# Side-chain choices in a minibinder for a helix-turn-helix protein

The target was a helix-turn-helix domain-containing protein from Bacteroidales, or possibly one domain of it.

Target sequence: MAKKTLKRNQDGEKLRMYLLTLPLKDSSKMVVKLAEACKVPLHTVHNWRGGLCRIPELAKDKIEEVTGVKIFHSENLPPKSE

Its site combined helices and loops, and faced an 89-residue minibinder.

Starting binder sequence: MSELERRLLELNKEYEVFHELEYNIKQDDDFTKEDVVDKIRENMGEKGDEFIKSIPDNPTKKQAYELMNQQKPRLDKMEKELLKEIDLQ

Modelled complex:
């Protein structure tokens, strides 16, 4: 039986990739910090990193402000065909 | 790895279970309890047995979403408590 695949949100994948650069403890603390800064429950940030829903534009700005990293606004991505 | 870090890893596996369940619910109008029981047991062990009992045999999407949402605040509280304990070490 073939299973349909839900396409993950691309901004969620970028957030997930950033969080994977951190040790487990630091990643979990960052999730708490992001939830506090964006004024959402922890599980909302987990939903964002899982790609289950779109990340609001204001939340993306806050996330980049808190982390100090341009997670979502990288303009010069290399071509992926190589 | 410390015992508290091991518990944090286990907590992240529980989030992964509910992530996978929500993914399957969104993709499959014929969602059934059996589709996810093995995944729950693999990641939650005996703690998953109580959750499995709470799932109707033929859940609607609304029922499945409500059950998922009930688990998320519990996981949030556990994560905050574990991080506080880790900081006290």
């Amino acid at each position: 039986m073939a299973k349909k695949t839900l396409k993950r949100n691309q901004d969620g994948e970028k957030l997930r990739m950033y969080l994977l650069t951190l040790p487990l403890k630091d990643s979990s603390k960052m999730v708490v910090k992001l939830a506090e800064a964006c004024k959402v429950p922890l599980h909302t940030v987990h939903n964002w990193r899982g790609g289950l829903c779109r990340i609001p534009e204001l939340a993306k700005d806050k996330i980049e402000e808190v982390t100090g990293v341009k997670i979502f606004h990288s303009e010069n991505l290399p071509p992926k065909s190589e | 790895m410390s015992e508290l870090e091991r518990r944090l890893l286990e907590l992240n596996k529980e989030y992964e279970v509910f992530h996978e369940l929500e993914y399957n619910i969104k993709q499959d109008d014929d969602f059934t309890k059996e589709d996810v029981v093995d995944k729950i047991r693999e990641n939650m062990g005996e703690k998953g047995d109580e959750f499995i009992k709470s799932i109707p045999d033929n859940p609607t999407k609304k029922q499945a979403y409500e059950l998922m949402n009930q688990q998320k605040p519990r996981l949030d509280k556990m994560e905050k408590e574990l991080l506080k304990e880790i900081d006290l070490q």

Binder helix 1 ran from target L24, past H43 and H46, to the loop residues L6 and L52. Binder helix 4 lay along the target's helical surface, including K25, S28, K29, L42 and H43.

Every binding outcome here is a prediction drawn from a modeled interface, and neither structures nor affinities were measured. Each trial altered the best design so far, called the current lead, and was compared with it. All changes refer to binder residues.

## Trial 1: L8I and Q27I

In helix 1, L8 rested against target L24 and S28, while Q27 touched target T5 and L6 and hydrogen-bonded to their backbone. With L8I and Q27I, predicted affinity fell sharply. The variant could not be placed reliably on the target. Isoleucine cannot make glutamine's side-chain hydrogen bonds and may fit differently from leucine, so either change could have been responsible.

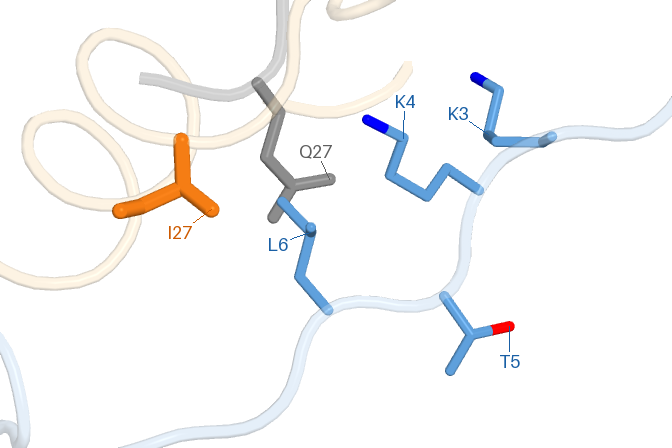
Q27I beside target K3, K4, T5 and L6, with the old side chain gray, the new one orange and target residues blue. Only one of the repeated predictions is pictured each time, with dashes for its possible hydrogen bonds; the text goes by what most predictions agree on, which may be fewer bonds.

## Trial 2: H19D and E79Y

H19D replaced a helix 1 histidine that touched target G50 and L52. E79Y replaced a helix 4 glutamate that hydrogen-bonded to target S28 and H46 and met L42. The calculation strongly favored the pair, and this variant became the current lead.

Y79 kept the bond to target S28 and lay against S28, V32, L42 and H46, while D19 met target N47. The aromatic ring plausibly covered this partly nonpolar patch better, although neither change was isolated. The gain came despite binder Y23 and K26 losing some contacts around target L6 and R8.

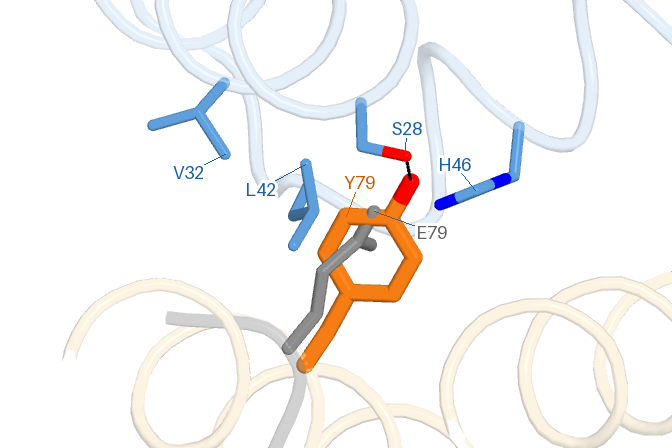
E79Y among target S28, V32, L42 and H46.

## Trial 3: E16D and E22A

E16D and E22A altered helix 1 glutamates that had no consistent target contact in the current lead. Predicted affinity rose, and both changes were carried forward. D16 formed a salt bridge with target R49, whereas A22 found no regular partner. The shorter acid may have positioned its charge better, though alanine, which suits helices, could also have contributed.

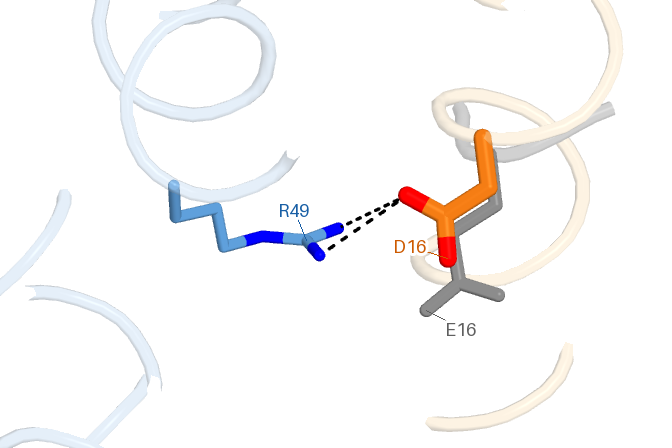
E16D beside target R49.

## Trial 4: Y15L

Y15L put leucine in place of the helix 1 tyrosine lying against target H43 and H46. It was strongly disfavored by the calculation. L15 reached only H46, and binder E5 lost contact with target L24. A broad aromatic ring seemed better able to span the histidines than a smaller aliphatic group.

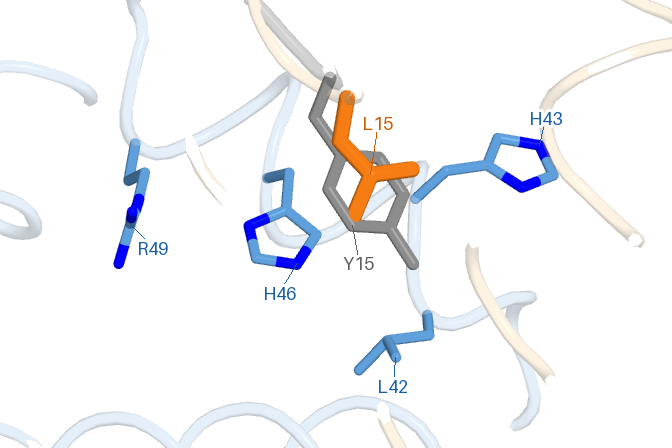
Y15L with target L42, H43, H46 and R49.

## Trial 5: A22E and K72Y

A22E restored glutamate at a helix 1 position with no steady partner, and K72Y replaced a helix 4 lysine touching target H43. A large fall in predicted affinity followed. Yet E22 touched target L52, and Y72 kept the H43 contact while hydrogen-bonding to target N47. These contacts did not explain the loss.

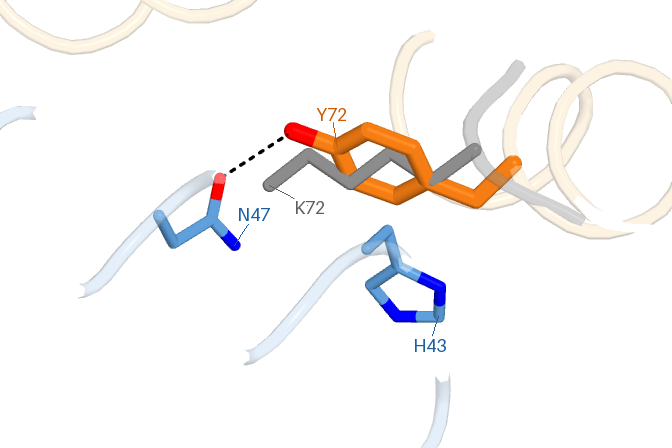
K72Y near target H43 and N47.

## Trial 6: D19N and Y79W

Binder D19 touched target N47, and Y79 covered target S28, V32, L42 and H46, with a hydrogen bond to S28. The calculation disfavored D19N with Y79W. W79 bonded to the S28 backbone but no longer reached V32. New hydrogen bonds, from N19 to target N47 and from binder N12 to target R49, did not compensate. Poorer ring fit or the lost charge could have been the cause.

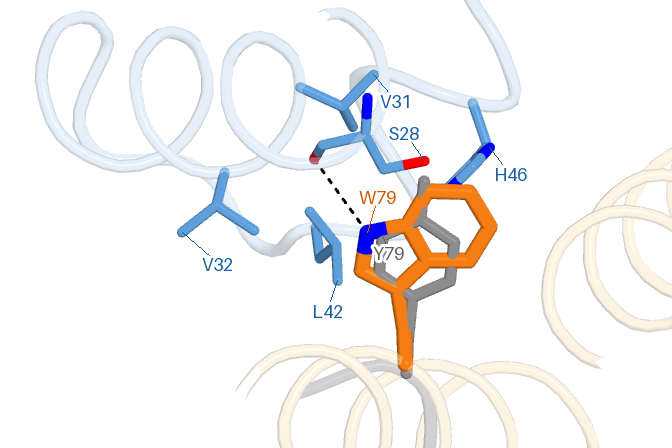
Y79W among target S28, V31, V32, L42 and H46.

## Trial 7: E20N

In helix 1, E20 lay against target L6 and formed a salt bridge with target R8. Predicted affinity fell steeply with E20N. The shorter, neutral asparagine kept the L6 contact but lost the bridge, which was the likely cost. Binder E5 also parted from target L24.

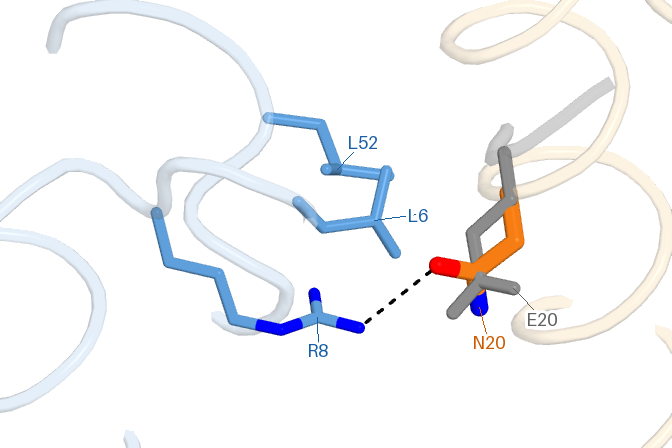
E20N beside target L6, R8 and L52.

## Trial 8: P73G and D76P

P73G and D76P both altered helix 4. P73 only grazed target H43, whereas D76 touched target L42 and H43 and hydrogen-bonded to the histidine's side chain and backbone. The pair was heavily disfavored, and no dependable bound arrangement emerged. Proline at 76 could not supply those bonds and may have distorted the helix, while glycine may have loosened it.

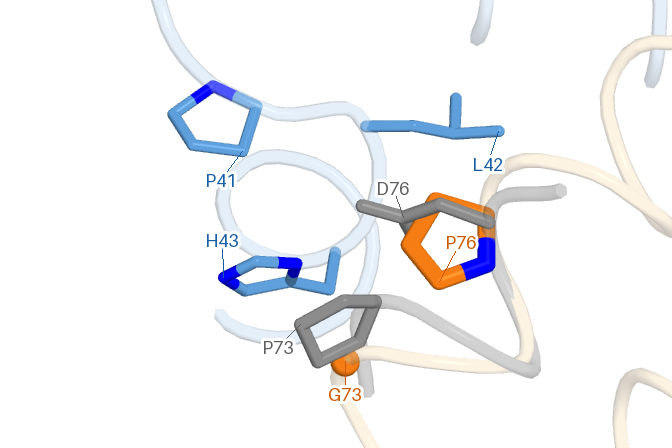
D76P and P73G, laid onto the earlier design's pose, with target P41, L42 and H43.

## Trial 9: Y15N and E20R

Y15N replaced the ring against target H43 and H46, and E20R replaced the acid that touched target L6 and paired with R8. Predicted affinity fell far below that of the current lead. N15 hydrogen-bonded to H46 but lost H43, while R20 bonded to the backbone of target G50 and touched L52. These bonds probably could not make up for the missing ring and charge pair.

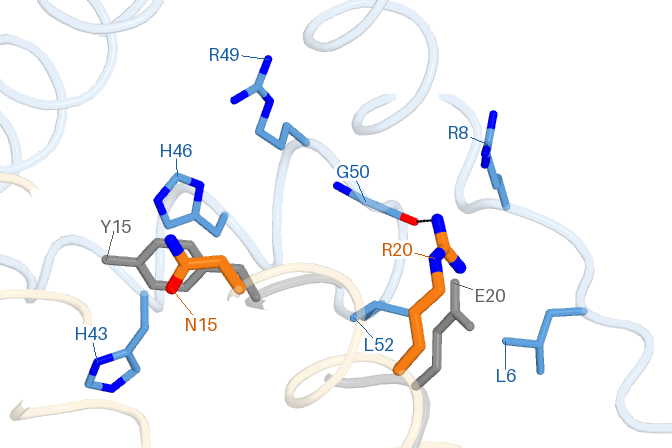
E20R and Y15N with target L6, R8, H43, H46, R49, G50 and L52.

## Trial 10: E20M

E20M exchanged the same glutamate, partner to target L6 and R8, for a nonpolar side chain of similar length. The calculation strongly disfavored it. M20 retained only the L6 contact, and binder D16 picked up a salt bridge to R8. Together with E20N, this suggested that negative charge mattered specifically at position 20.

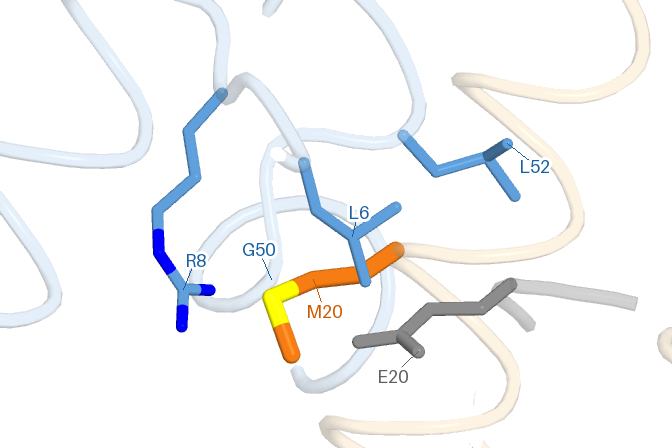
E20M near target L6, R8, G50 and L52.

## Trial 11: Y23G

Y23G removed a helix 1 side chain that rested on target L6 and L52. Predicted affinity fell. Glycine scarcely reached either leucine, and binder E5 lost target L24, although binder N24 and Q27 gained contact with L6. Reduced nonpolar coverage and a more flexible helix were both plausible reasons.

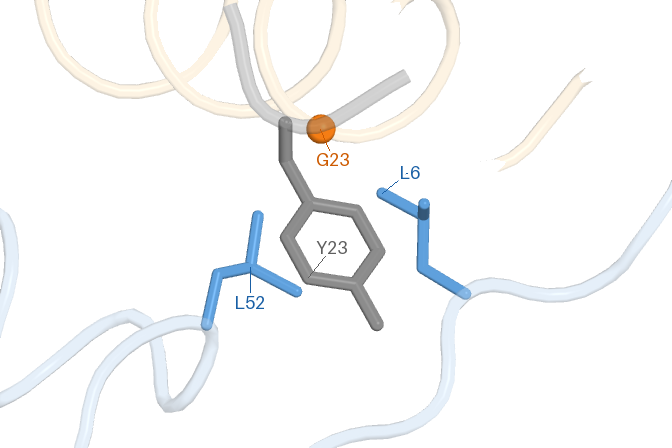
Y23G beside target L6 and L52.

## Trial 12: L8W and Y15L

Binder L8 touched target L24 and S28, and Y15 touched target H43 and H46. Combining L8W with Y15L lowered predicted affinity greatly and left the binder's placement uncertain. Y15L had already been costly alone, so any crowding by tryptophan could not be judged separately.

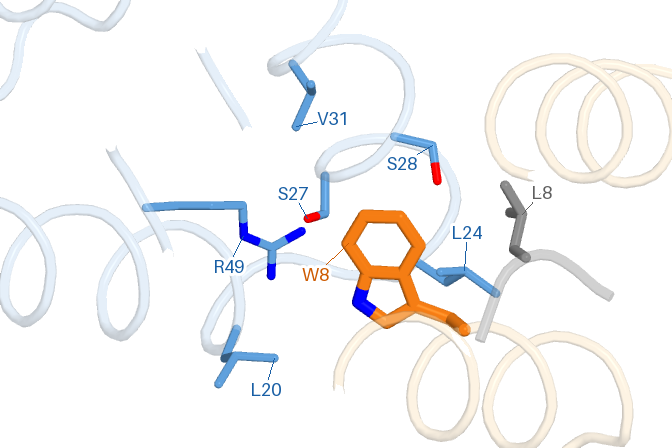
L8W among target L20, L24, S27, S28, V31 and R49.

## Trial 13: L9I and L83K

L9I altered a helix 1 leucine on target L24, and L83K a helix 4 leucine on target S28 and K29. This combination was strongly disfavored, with no trustworthy model of the complex. Lysine beside target K29 may have introduced repulsion, but the trial did not separate the changes.

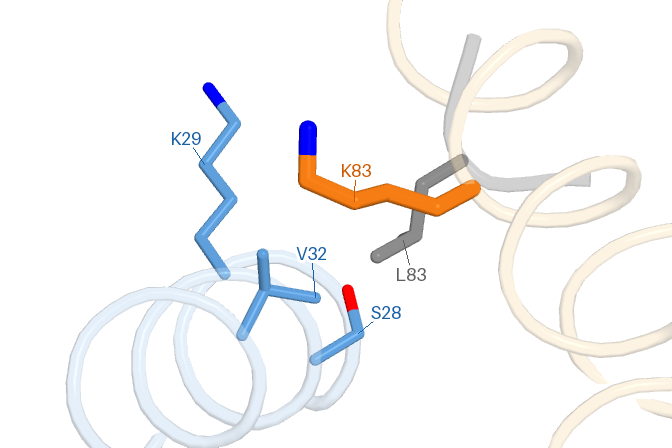
L83K with target S28, K29 and V32.

## Trial 14: Y23L and D87Y

Y23 lay on target L6 and L52, while D87, near the end of helix 4, formed a salt bridge with target K29. With Y23L and D87Y, predicted affinity dropped sharply.

L23 touched target L6, R8 and L52, and Y87 met target K25 and K29, bonding to the K25 backbone. Neighboring helix 1 residues gained loop contacts, but binder L83 lost target K29, and the salt bridges from binder positions 20 and 87 disappeared. Losing those charge pairs may have outweighed the added packing.

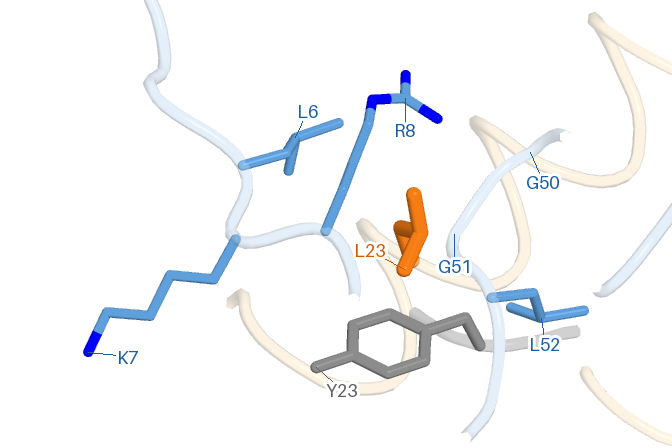
Y23L near target L6, K7, R8, G50, G51 and L52.

## Trial 15: D76S

D76S shortened the helix 4 residue that touched target L42 and hydrogen-bonded to H43. The calculation disfavored it by a wide margin and gave no reliable binding geometry. Although polar, serine probably lacked the reach and charge to engage the histidine's side chain and backbone as aspartate had.

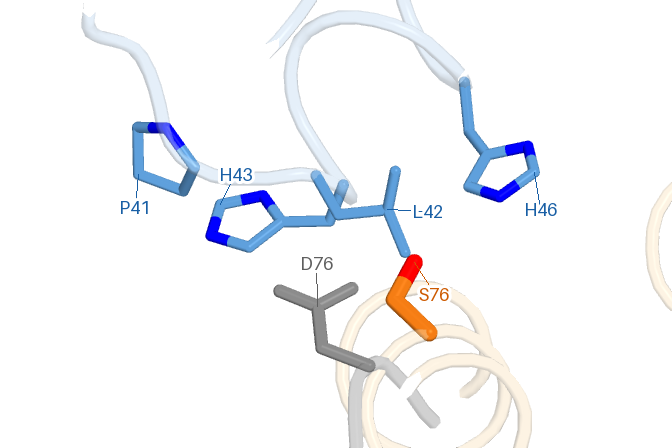
D76S beside target P41, L42, H43 and H46.

## Trial 16: N24M

N24M replaced a helix 1 asparagine that only brushed target L6. Predicted affinity rose, making this variant the current lead. M24 settled against target M1 and L6, and binder F31 also gained contact with M1. The longer nonpolar side chain appeared to extend a hydrophobic patch toward the target's N-terminus.

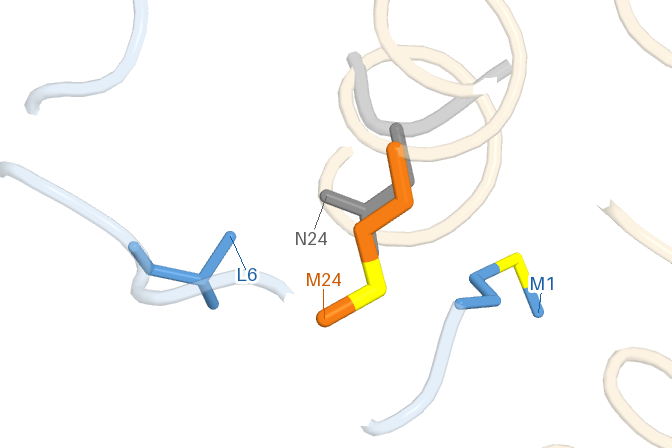
N24M with target M1 and L6.

## Trial 17: D19N

D19N, now on its own, neutralized the helix 1 aspartate next to target N47. It was disfavored by the calculation. N19 still touched N47, but binder K72 lost its hydrogen bond to that residue. The aspartate's charge may have helped position the lysine. This change could also have accounted for some of the loss in trial 6.

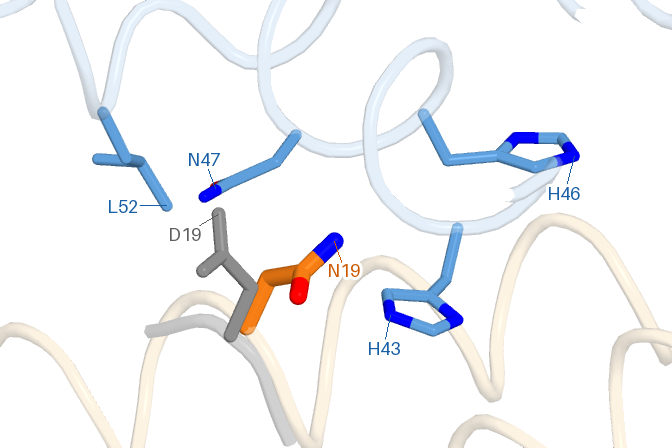
D19N among target H43, H46, N47 and L52.

## Trial 18: D76V

D76V placed a branched, nonpolar residue where aspartate met target L42 and bonded to H43. Predicted affinity fell steeply, and the binder could not be positioned with confidence. Like serine and proline, valine lacked the carboxylate, which supported the inference that its bonds to H43 anchored this region.

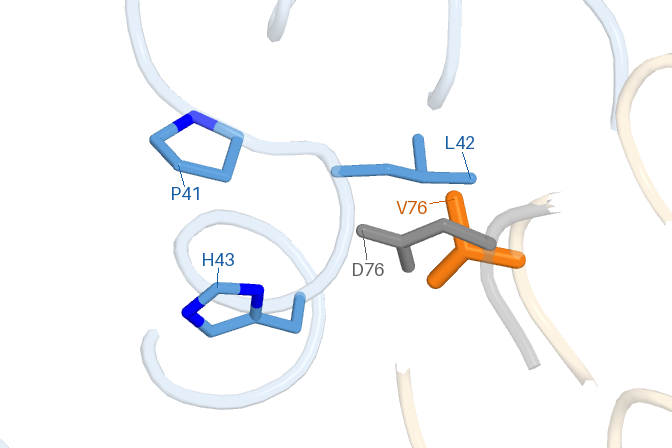
D76V beside target P41, L42 and H43.

## Trial 19: L9I and M24K

Binder L9 touched target L24, and binder M24 touched target M1 and L6. Under L9I and M24K, predicted affinity fell. I9 kept its contact, but K24 reached only L6. Binder F31 lost target M1, and binder N12 and D16 lost their bonds to target R49.

Disruption around M1 was a plausible cause, though L9I may have contributed. Because this complex could still be modeled with I9, L83K seemed the likelier source of the uncertain placement in trial 13.

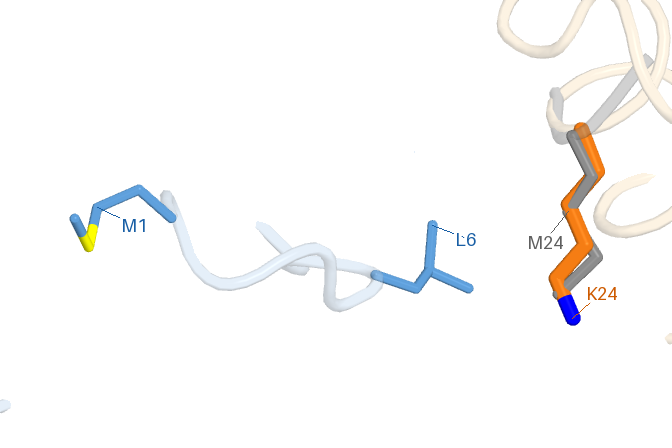
M24K near target M1 and L6.

## The final design and the target's preferences

The best design came from trial 16. It carried E16D, H19D, E22A, N24M and E79Y, had a confidently modeled interface, and stood far above the start in predicted affinity.

Final binder sequence: MSELERRLLELNKEYDVFDELAYMIKQDDDFTKEDVVDKIRENMGEKGDEFIKSIPDNPTKKQAYELMNQQKPRLDKMYKELLKEIDLQ

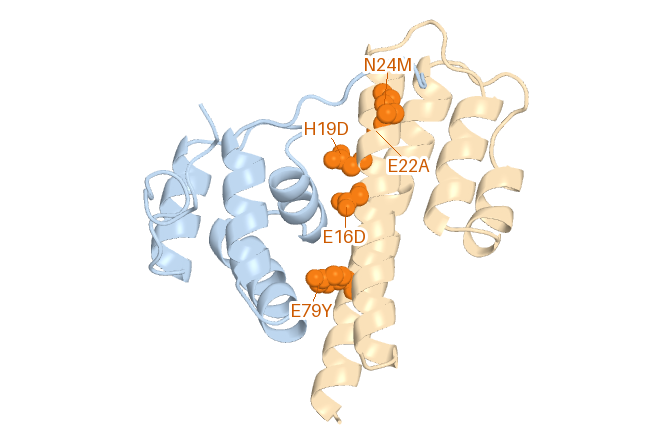
The whole final complex, with the target pale blue, the binder pale orange and side chains that differ from the start as orange spheres.

On binder helix 1, the predictions favored acids facing the target's arginines, E20 for R8 and probably D16 for R49, and aspartate over asparagine at 19. They also favored an aromatic Y15 across target H43 and H46, with Y23 and M24 covering the target's nonpolar L6, L52 and M1.

On helix 4, they favored D76 bonded to target H43 and a tyrosine at 79 that joined a hydrogen bond to nonpolar packing. Support for Y79 came only from paired changes, as did the case for A22 and for keeping L8, Q27, K72, L83 and D87.

By these predictions, a binder should avoid losing the acid at 19, 20 or 76, shrinking the ring at 15 or 23, and probably placing lysine at 24 or 83. Added contacts were a poor guide when they came at the expense of a salt bridge or a well-placed aromatic ring.